# Nanobody mutations against a DUF2190 family protein

The target was a DUF2190 family protein from Hyphomicrobiales: MTMKNFRQPGKTVTCTAPSGGVLSSQALAIGDLFGISAVTAAEGEPFELGIEGVYELPKAAGAIAEGVKVYWSSANGNVTTTASGNKLIGHAIGARADADTTANVRLSN

The starting nanobody, numbered sequentially along its chain, was: QVQLVESGGGLVQAGGSLRLSCAASGFPISNFRMYWYRQAPGKEREWVAAINPIGGNTEYADSVKGRFTISRDNAKNTVYLQMNSLKPEDTAVYYCYVFIGREYWGQGTQVTVSA

A model of the two together, with the target as the first chain:
Amino acid sequence: MTMKNFRQPGKTVTCTAPSGGVLSSQALAIGDLFGISAVTAAEGEPFELGIEGVYELPKAAGAIAEGVKVYWSSANGNVTTTASGNKLIGHAIGARADADTTANVRLSN
Amino acid sequence: QVQLVESGGGLVQAGGSLRLSCAASGFPISNFRMYWYRQAPGKEREWVAAINPIGGNTEYADSVKGRFTISRDNAKNTVYLQMNSLKPEDTAVYYCYVFIGREYWGQGTQVTVSA
Repeated sequence: MTMKNFRQPGKTVTCTAPSGGVLSSQALAIGDLFGISAVTAAEGEPFELGIEGVYELPKAAGAIAEGVKVYWSSANGNVTTTASGNKLIGHAIGARADADTTANVRLSN
Repeated sequence: QVQLVESGGGLVQAGGSLRLSCAASGFPISNFRMYWYRQAPGKEREWVAAINPIGGNTEYADSVKGRFTISRDNAKNTVYLQMNSLKPEDTAVYYCYVFIGREYWGQGTQVTVSA
């Protein structure tokens, strides 16, 4: 059976770089879509946003249990388990201690 | 090309003040959470302060709250740590830090607080 509505796998999507541009490996939200930029691009230029996969991201203070929901705080620029005011971005891969500075996140938009 | 260069360390007496600078290049500091860490001789590196990318909200380790202030100047692409009421236990190498796909550390600047 042919899937006539399939367009692309969707592991990356083309976005427009926001004010200040983007750097390769930068985590950011484009509207409600969260991902990791594949390239460096100036404001207004197209760039590829990686929206699937497991990425190492900066982590807020506090332990993170394996497999829990995690959120991106645009205000703080890091991953948190606090939902209020933050964007759900996926699940933690492996546990992280309070003192760990990063977490691995499987992205799920 | 991401680089962080700390400066402003030195010898100061207890109760004194110092201002550290972290000159950043290769990225705009306004887009990233920026941190100060420190490492005293024979001890593990510890977090000191952070400043958030948007809005500039700040966070501090309990040991420095009320004495240290992190700030930034986006036009100079520079992060600062104002250290007041210094104590001998603040003696350490102070590091600027950012995570952009991986960790980036400066070389550090020595702060020595004499009794």

All structures and changes in binding described here were computed, not measured.

## Serine 30 to glycine

Against the running best, initially the starting nanobody, serine 30 to glycine was predicted to leave binding about unchanged. Neither residue at this CDR1 position made steady contact with the target. The mutation was not kept.

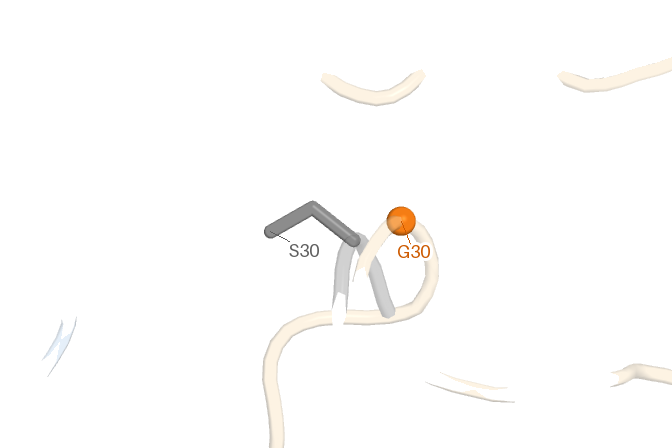
Serine 30 to glycine, with the old side chain gray, the new one orange and no target residue (blue in close-ups) near enough to draw. Here and below, any dashes link polar atoms that lie close in one sampled model; only those that persist from model to model count as bonds in the text.

## Phenylalanine 32 to tyrosine

The affinity prediction for phenylalanine 32 to tyrosine was a decline. In CDR1, Phe32 had rested against target Gln26, whereas the mutant could not be placed reliably. The added hydroxyl may have lacked room or a hydrogen-bond partner.

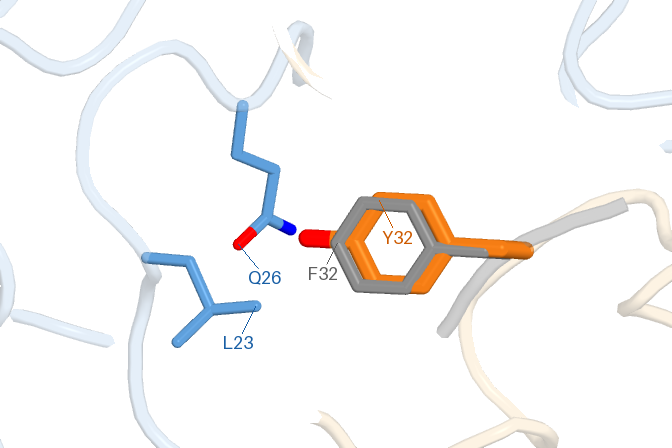
Phenylalanine 32 to tyrosine, near target Leu23 and Gln26.

## Proline 53 to glycine

With proline 53 changed to glycine, the binder ended up binding worse in the model. The CDR2 proline had lain against target Asn76 and Gly77. Glycine gave no dependable pose, perhaps because it removed both that contact surface and the ring's restraint on the backbone.

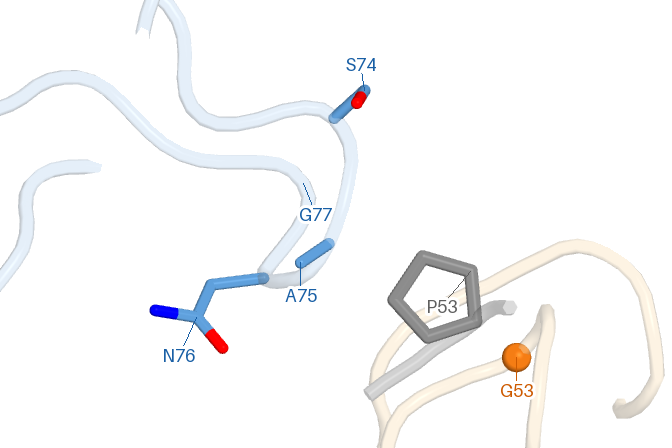
Proline 53 to glycine, beside target Ser74 through Gly77.

## Glutamate 103 to glutamine

Against the running best, glutamate 103 to glutamine was predicted to make a poorer binder. Glu103 in CDR3 had hydrogen-bonded to target Thr101, and the mutant's placement was uncertain. A neutral amide accepts hydrogen bonds less strongly than a carboxylate, which may explain the loss.

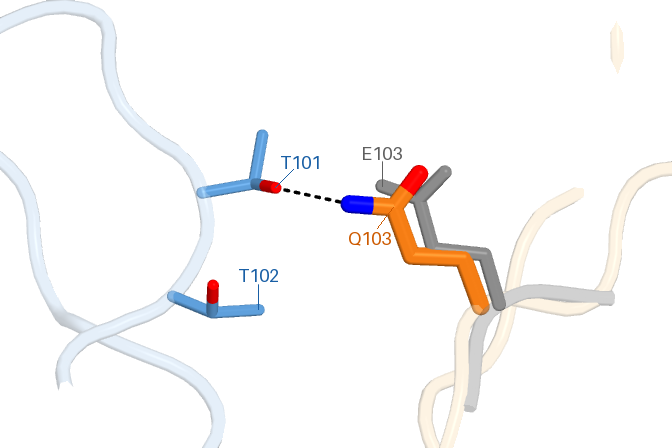
Glutamate 103 to glutamine, with target Thr101 and Thr102.

## Phenylalanine 99 to tyrosine

Predicted affinity declined with phenylalanine 99 to tyrosine. This CDR3 ring had nestled against target Glu56, Leu57, Pro58 and Thr102. Tyrosine yielded no trustworthy complex, suggesting that the patch had little tolerance for an extra polar group.

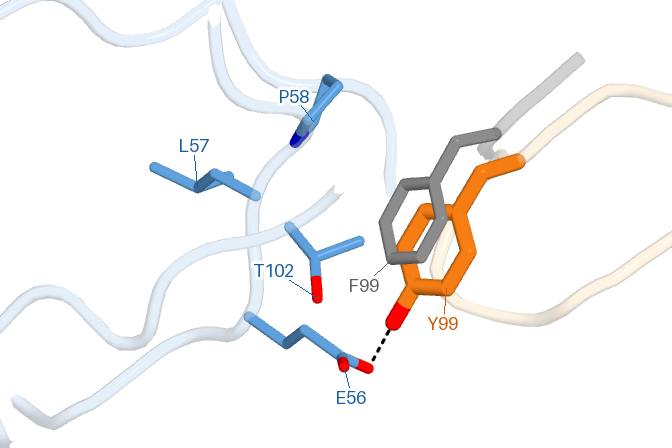
Phenylalanine 99 to tyrosine, facing target Glu56, Leu57, Pro58 and Thr102.

## Arginine 33 to glutamate and asparagine 52 to arginine

As for arginine 33 to glutamate with asparagine 52 to arginine, predicted binding ended up far worse. Arg33 in CDR1 had leaned on target Asn76 and Asn78, while Asn52 in CDR2 had touched Ala75 and Asn76 and hydrogen-bonded to the latter. No clear pose emerged. Both mutations changed residues around target Asn76, so their effects could not be separated.

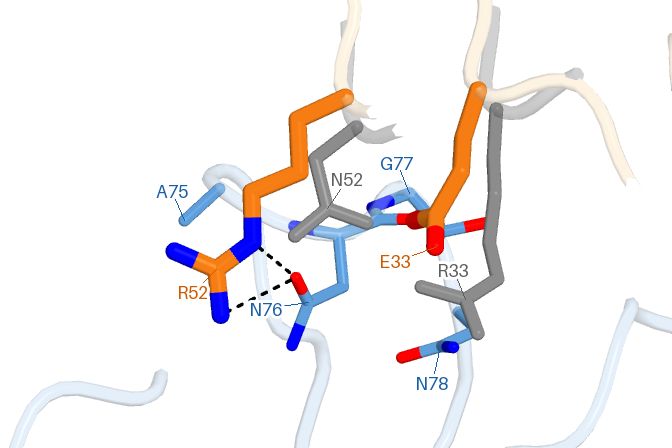
Arginine 33 to glutamate and asparagine 52 to arginine, around target Ala75 through Asn78.

## Asparagine 52 to lysine

Asparagine 52 to lysine was predicted to leave the binder poorer than the running best, and its position on the target was unresolved. Like arginine, lysine is long and positively charged, so it probably could not reproduce the short amide's hydrogen bond to target Asn76.

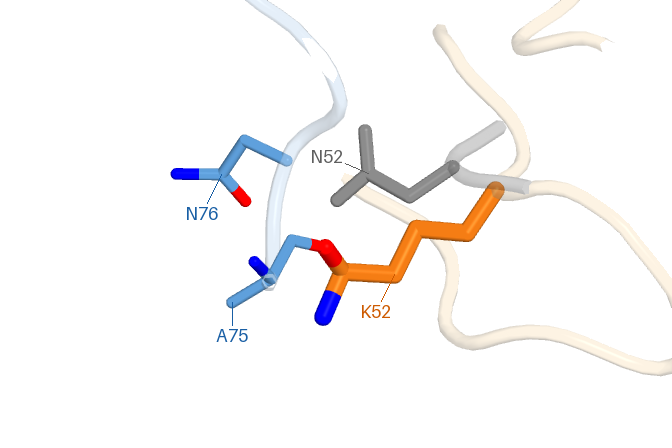
Asparagine 52 to lysine, next to target Ala75 and Asn76.

## Phenylalanine 27 to tryptophan and phenylalanine 99 to methionine

The affinity prediction for phenylalanine 27 to tryptophan with phenylalanine 99 to methionine fell below the running best. Phe27 in CDR1 had contacted target Leu23, and Phe99 the patch around Pro58. The design lacked a reliable pose, for which either the bulkier ring at 27 or the missing ring at 99 could have been responsible.

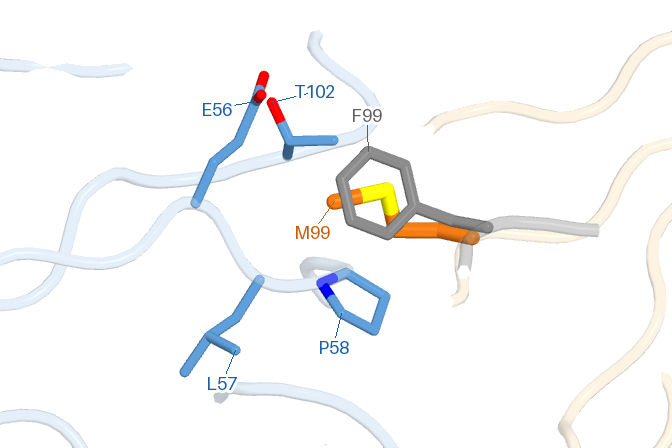
Phenylalanine 99 to methionine, with target Glu56, Leu57, Pro58 and Thr102.

## Proline 53 to alanine

With proline 53 changed to alanine, modelled binding ended up worse. No convincing arrangement replaced the proline's contacts with target Asn76 and Gly77. Alanine offers a methyl group that glycine lacks, but that was apparently no substitute for the ring.

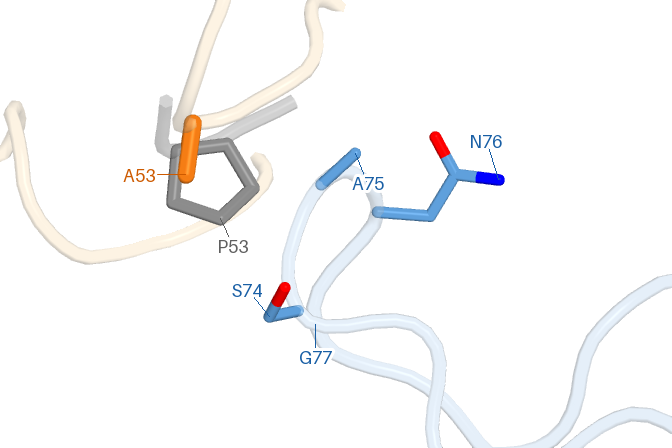
Proline 53 to alanine, alongside target Ser74 through Gly77.

## Serine 30 to glycine and asparagine 31 to threonine

Against the running best, serine 30 to glycine with asparagine 31 to threonine was predicted to make a better binder. Position 30 still had no lasting contact. Its CDR1 neighbor Asn31 had grazed target Gly20, Gly21 and Gln26, whereas Thr31 grazed only Gln26.

Glycine alone had made little difference, which pointed to threonine or the combination, although the contacts did not explain the gain. Both mutations were carried forward.

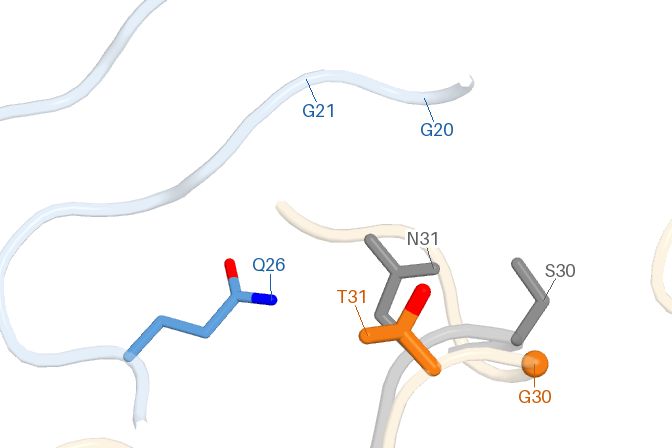
Serine 30 to glycine and asparagine 31 to threonine, near target Gly20, Gly21 and Gln26.

## Phenylalanine 99 to histidine

Predicted affinity dropped from the new running best with phenylalanine 99 to histidine. The mutant had no well-defined pose against target Glu56, Leu57, Pro58 and Thr102. Histidine is aromatic but smaller and more polar, so a flat ring alone did not seem sufficient.

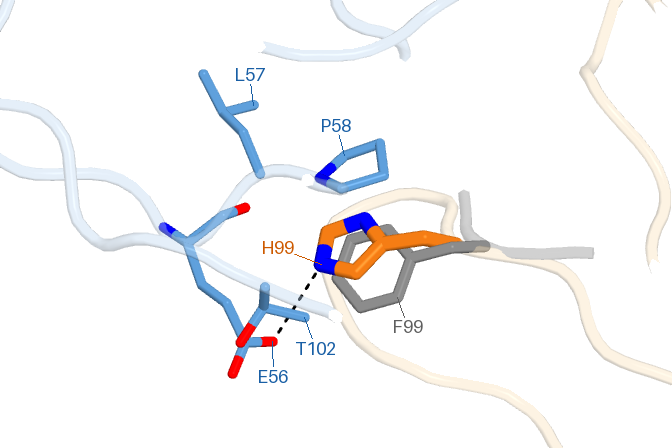
Phenylalanine 99 to histidine, beside target Glu56, Leu57, Pro58 and Thr102.

## Glycine 55 to serine

As for glycine 55 to serine, the binder ended up binding better in the prediction. Neither residue at this CDR2 position touched the target consistently. Elsewhere, binder Phe27 and Ile100 lost their packing against target Leu23, as did binder Ile54 against target Ser74. Serine may have steadied the loop, but the contacts offered no explanation. It joined the running best.

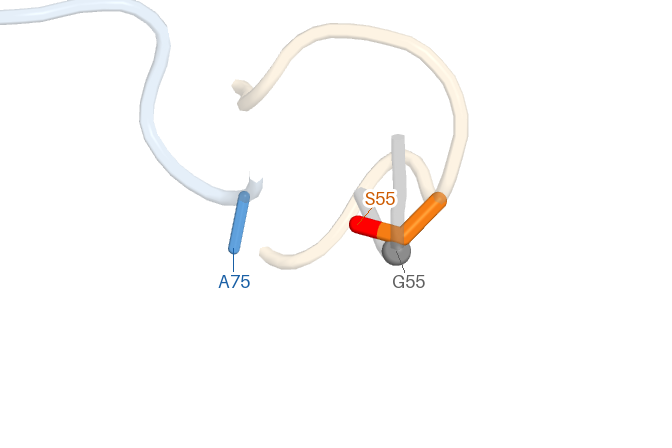
Glycine 55 to serine, near target Ala75.

## Glutamate 59 to phenylalanine

Against the running best, glutamate 59 to phenylalanine was predicted to make a much poorer binder. Both CDR2 side chains only brushed target Asn76, and binder Asn52 even gained a hydrogen bond to the backbone of target Ala75. The contacts did not account for the drop, though leaving a hydrophobic ring at a polar edge may have been costly.

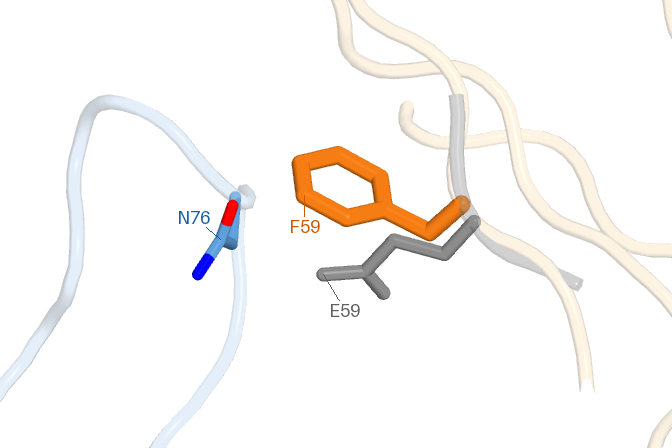
Glutamate 59 to phenylalanine, next to target Asn76.

## Proline 53 to serine

The affinity prediction for proline 53 to serine was a steep decline. Pro53 by now lay against target Ala75, Asn76 and Gly77, and the mutant could not be positioned with confidence. As with glycine and alanine, the likely cost was losing the ring's shape and stiffness.

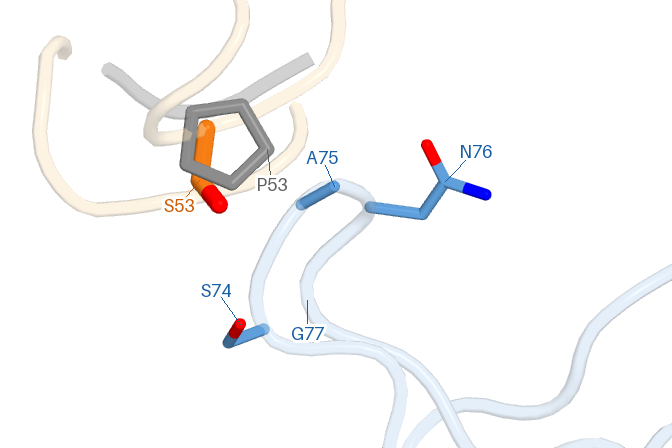
Proline 53 to serine, with target Ser74 through Gly77.

## Arginine 33 to tyrosine and isoleucine 100 to threonine

With arginine 33 changed to tyrosine and isoleucine 100 to threonine, computed binding ended up far worse. Arg33 had been lightly touching target Asn76 and Asn78, and Ile100 in CDR3 had skimmed Leu23, Ser24 and Ser25. The pose became uncertain. The design gave up a positive charge and some hydrophobic surface together, so neither loss could be singled out.

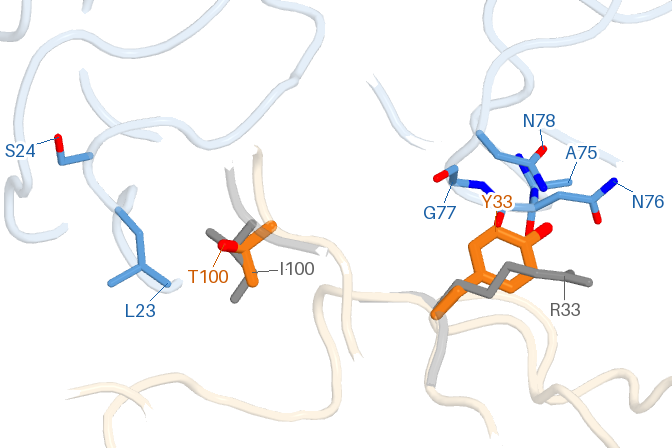
Arginine 33 to tyrosine and isoleucine 100 to threonine, overlaid on the earlier pose near target Leu23, Ser24 and Ala75 through Asn78.

## Phenylalanine 32 to tyrosine and glycine 101 to tyrosine

Phenylalanine 32 to tyrosine with glycine 101 to tyrosine was predicted to leave the binder much poorer than the running best. Phe32 had sat against target Leu23 and Gln26, and binder Gly101 in CDR3 had just reached target Ser25 and Glu56. No credible pose was found. Tyr32 had already been unfavorable alone, and a ring at 101 may have added crowding.

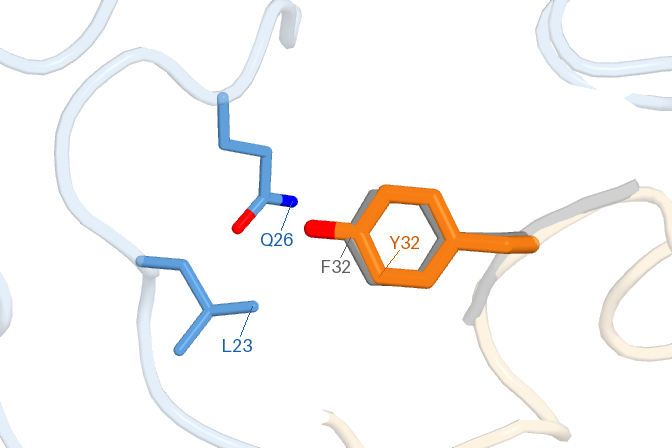
Phenylalanine 32 to tyrosine, beside target Leu23 and Gln26.

## Tyrosine 35 to glutamine

Predicted affinity improved on the running best with tyrosine 35 to glutamine. Tyr35 in CDR1 had made glancing contact with target Asn78, while Gln35 made no steady contact, and binder Pro53 stopped packing against target Gly77. Removing a bulky ring may have let the surfaces settle differently, but no new contact showed this. The mutation was kept.

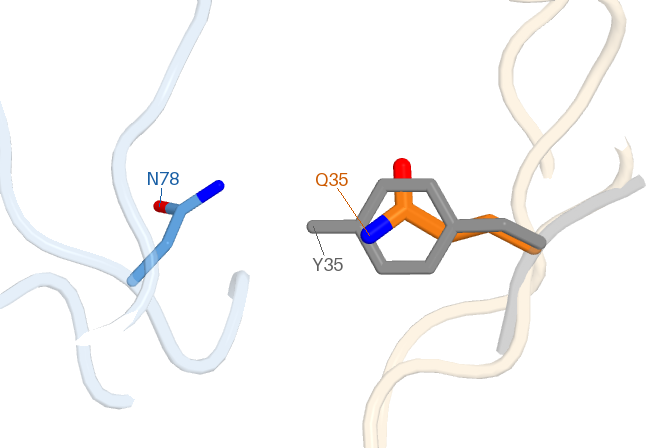
Tyrosine 35 to glutamine, near target Asn78.

## Arginine 33 to leucine

As for arginine 33 to leucine, modelled binding ended up far worse. Arg33 had rested on target Asn76, and the mutant had no dependable placement. This design isolated position 33 and suggested that arginine's reach and polar, positive tip suited the asparagine-rich surface.

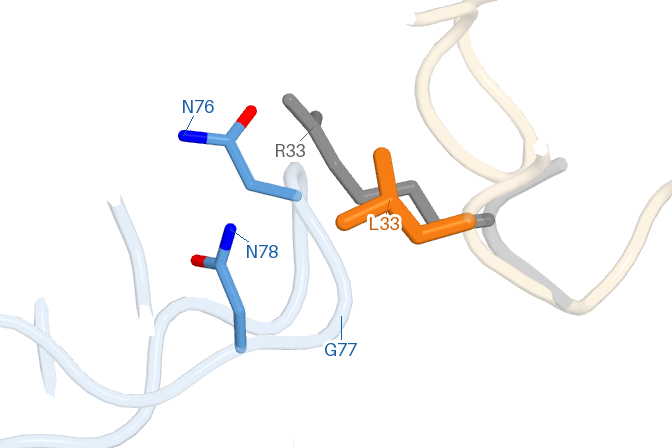
Arginine 33 to leucine, facing target Asn76, Gly77 and Asn78.

## Phenylalanine 99 to leucine

Against the running best, phenylalanine 99 to leucine was predicted to make a far poorer binder. Its fit against target Glu56, Leu57, Pro58 and Thr102 could not be resolved. Leucine is nonpolar but branched, so the patch seemed to need flatness as well as hydrophobicity.

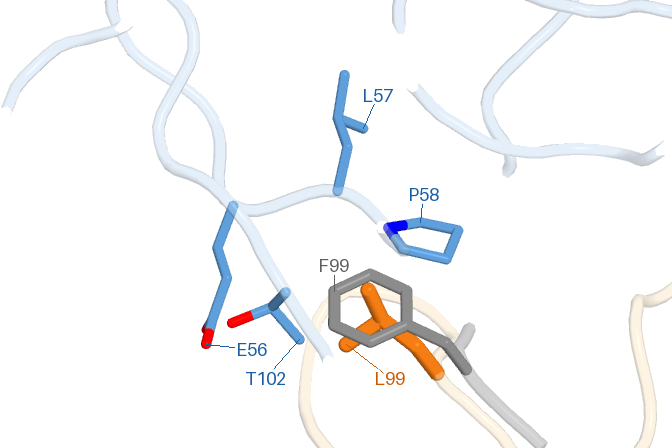
Phenylalanine 99 to leucine, with target Glu56, Leu57, Pro58 and Thr102.

## The final design

The best design overall combined serine 30 to glycine, asparagine 31 to threonine, tyrosine 35 to glutamine and glycine 55 to serine. It was predicted to bind far better than the start, with moderate confidence in the modelled interface.

Its sequence was: QVQLVESGGGLVQAGGSLRLSCAASGFPIGTFRMQWYRQAPGKEREWVAAINPISGNTEYADSVKGRFTISRDNAKNTVYLQMNSLKPEDTAVYYCYVFIGREYWGQGTQVTVSA

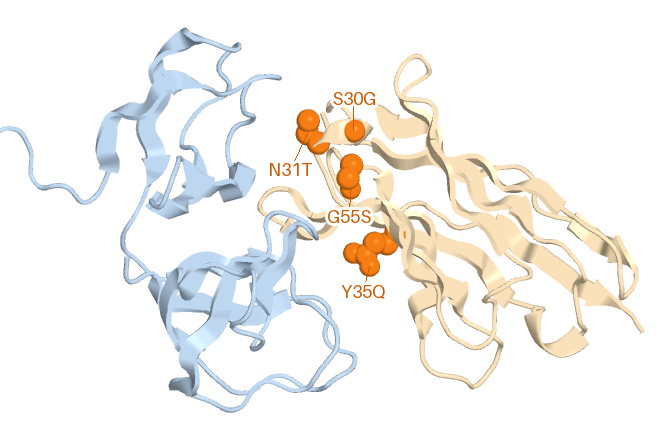
The final complex, with the target pale blue, the binder pale orange and side chains that differ from the start as orange spheres.

## What this target wants from a binder

The predictions favored flat, nonpolar rings at binder Phe99, against target Glu56, Leu57, Pro58 and Thr102, and at Phe32, against target Leu23 and Gln26. Around target Ala75 and Asn76, they favored the long, positive Arg33, the short, hydrogen-bonding Asn52 and the rigid Pro53. Binder Glu103 was preferred to glutamine for the hydrogen bond to target Thr101, despite lying near the like charge of target Glu56.

Binder Ile100 also met target Leu23, and binder Tyr37, Tyr97 and Trp105 surrounded target Thr101, though none was mutated alone.

The predictions argued against polar or non-aromatic replacements at 99, a hydroxyl at 32, long positive side chains at 52, a hydrophobic ring at 59, and giving up Arg33 or Pro53. They favored keeping that core and trying modest polar side chains at its edges, as at 31, 35 and 55.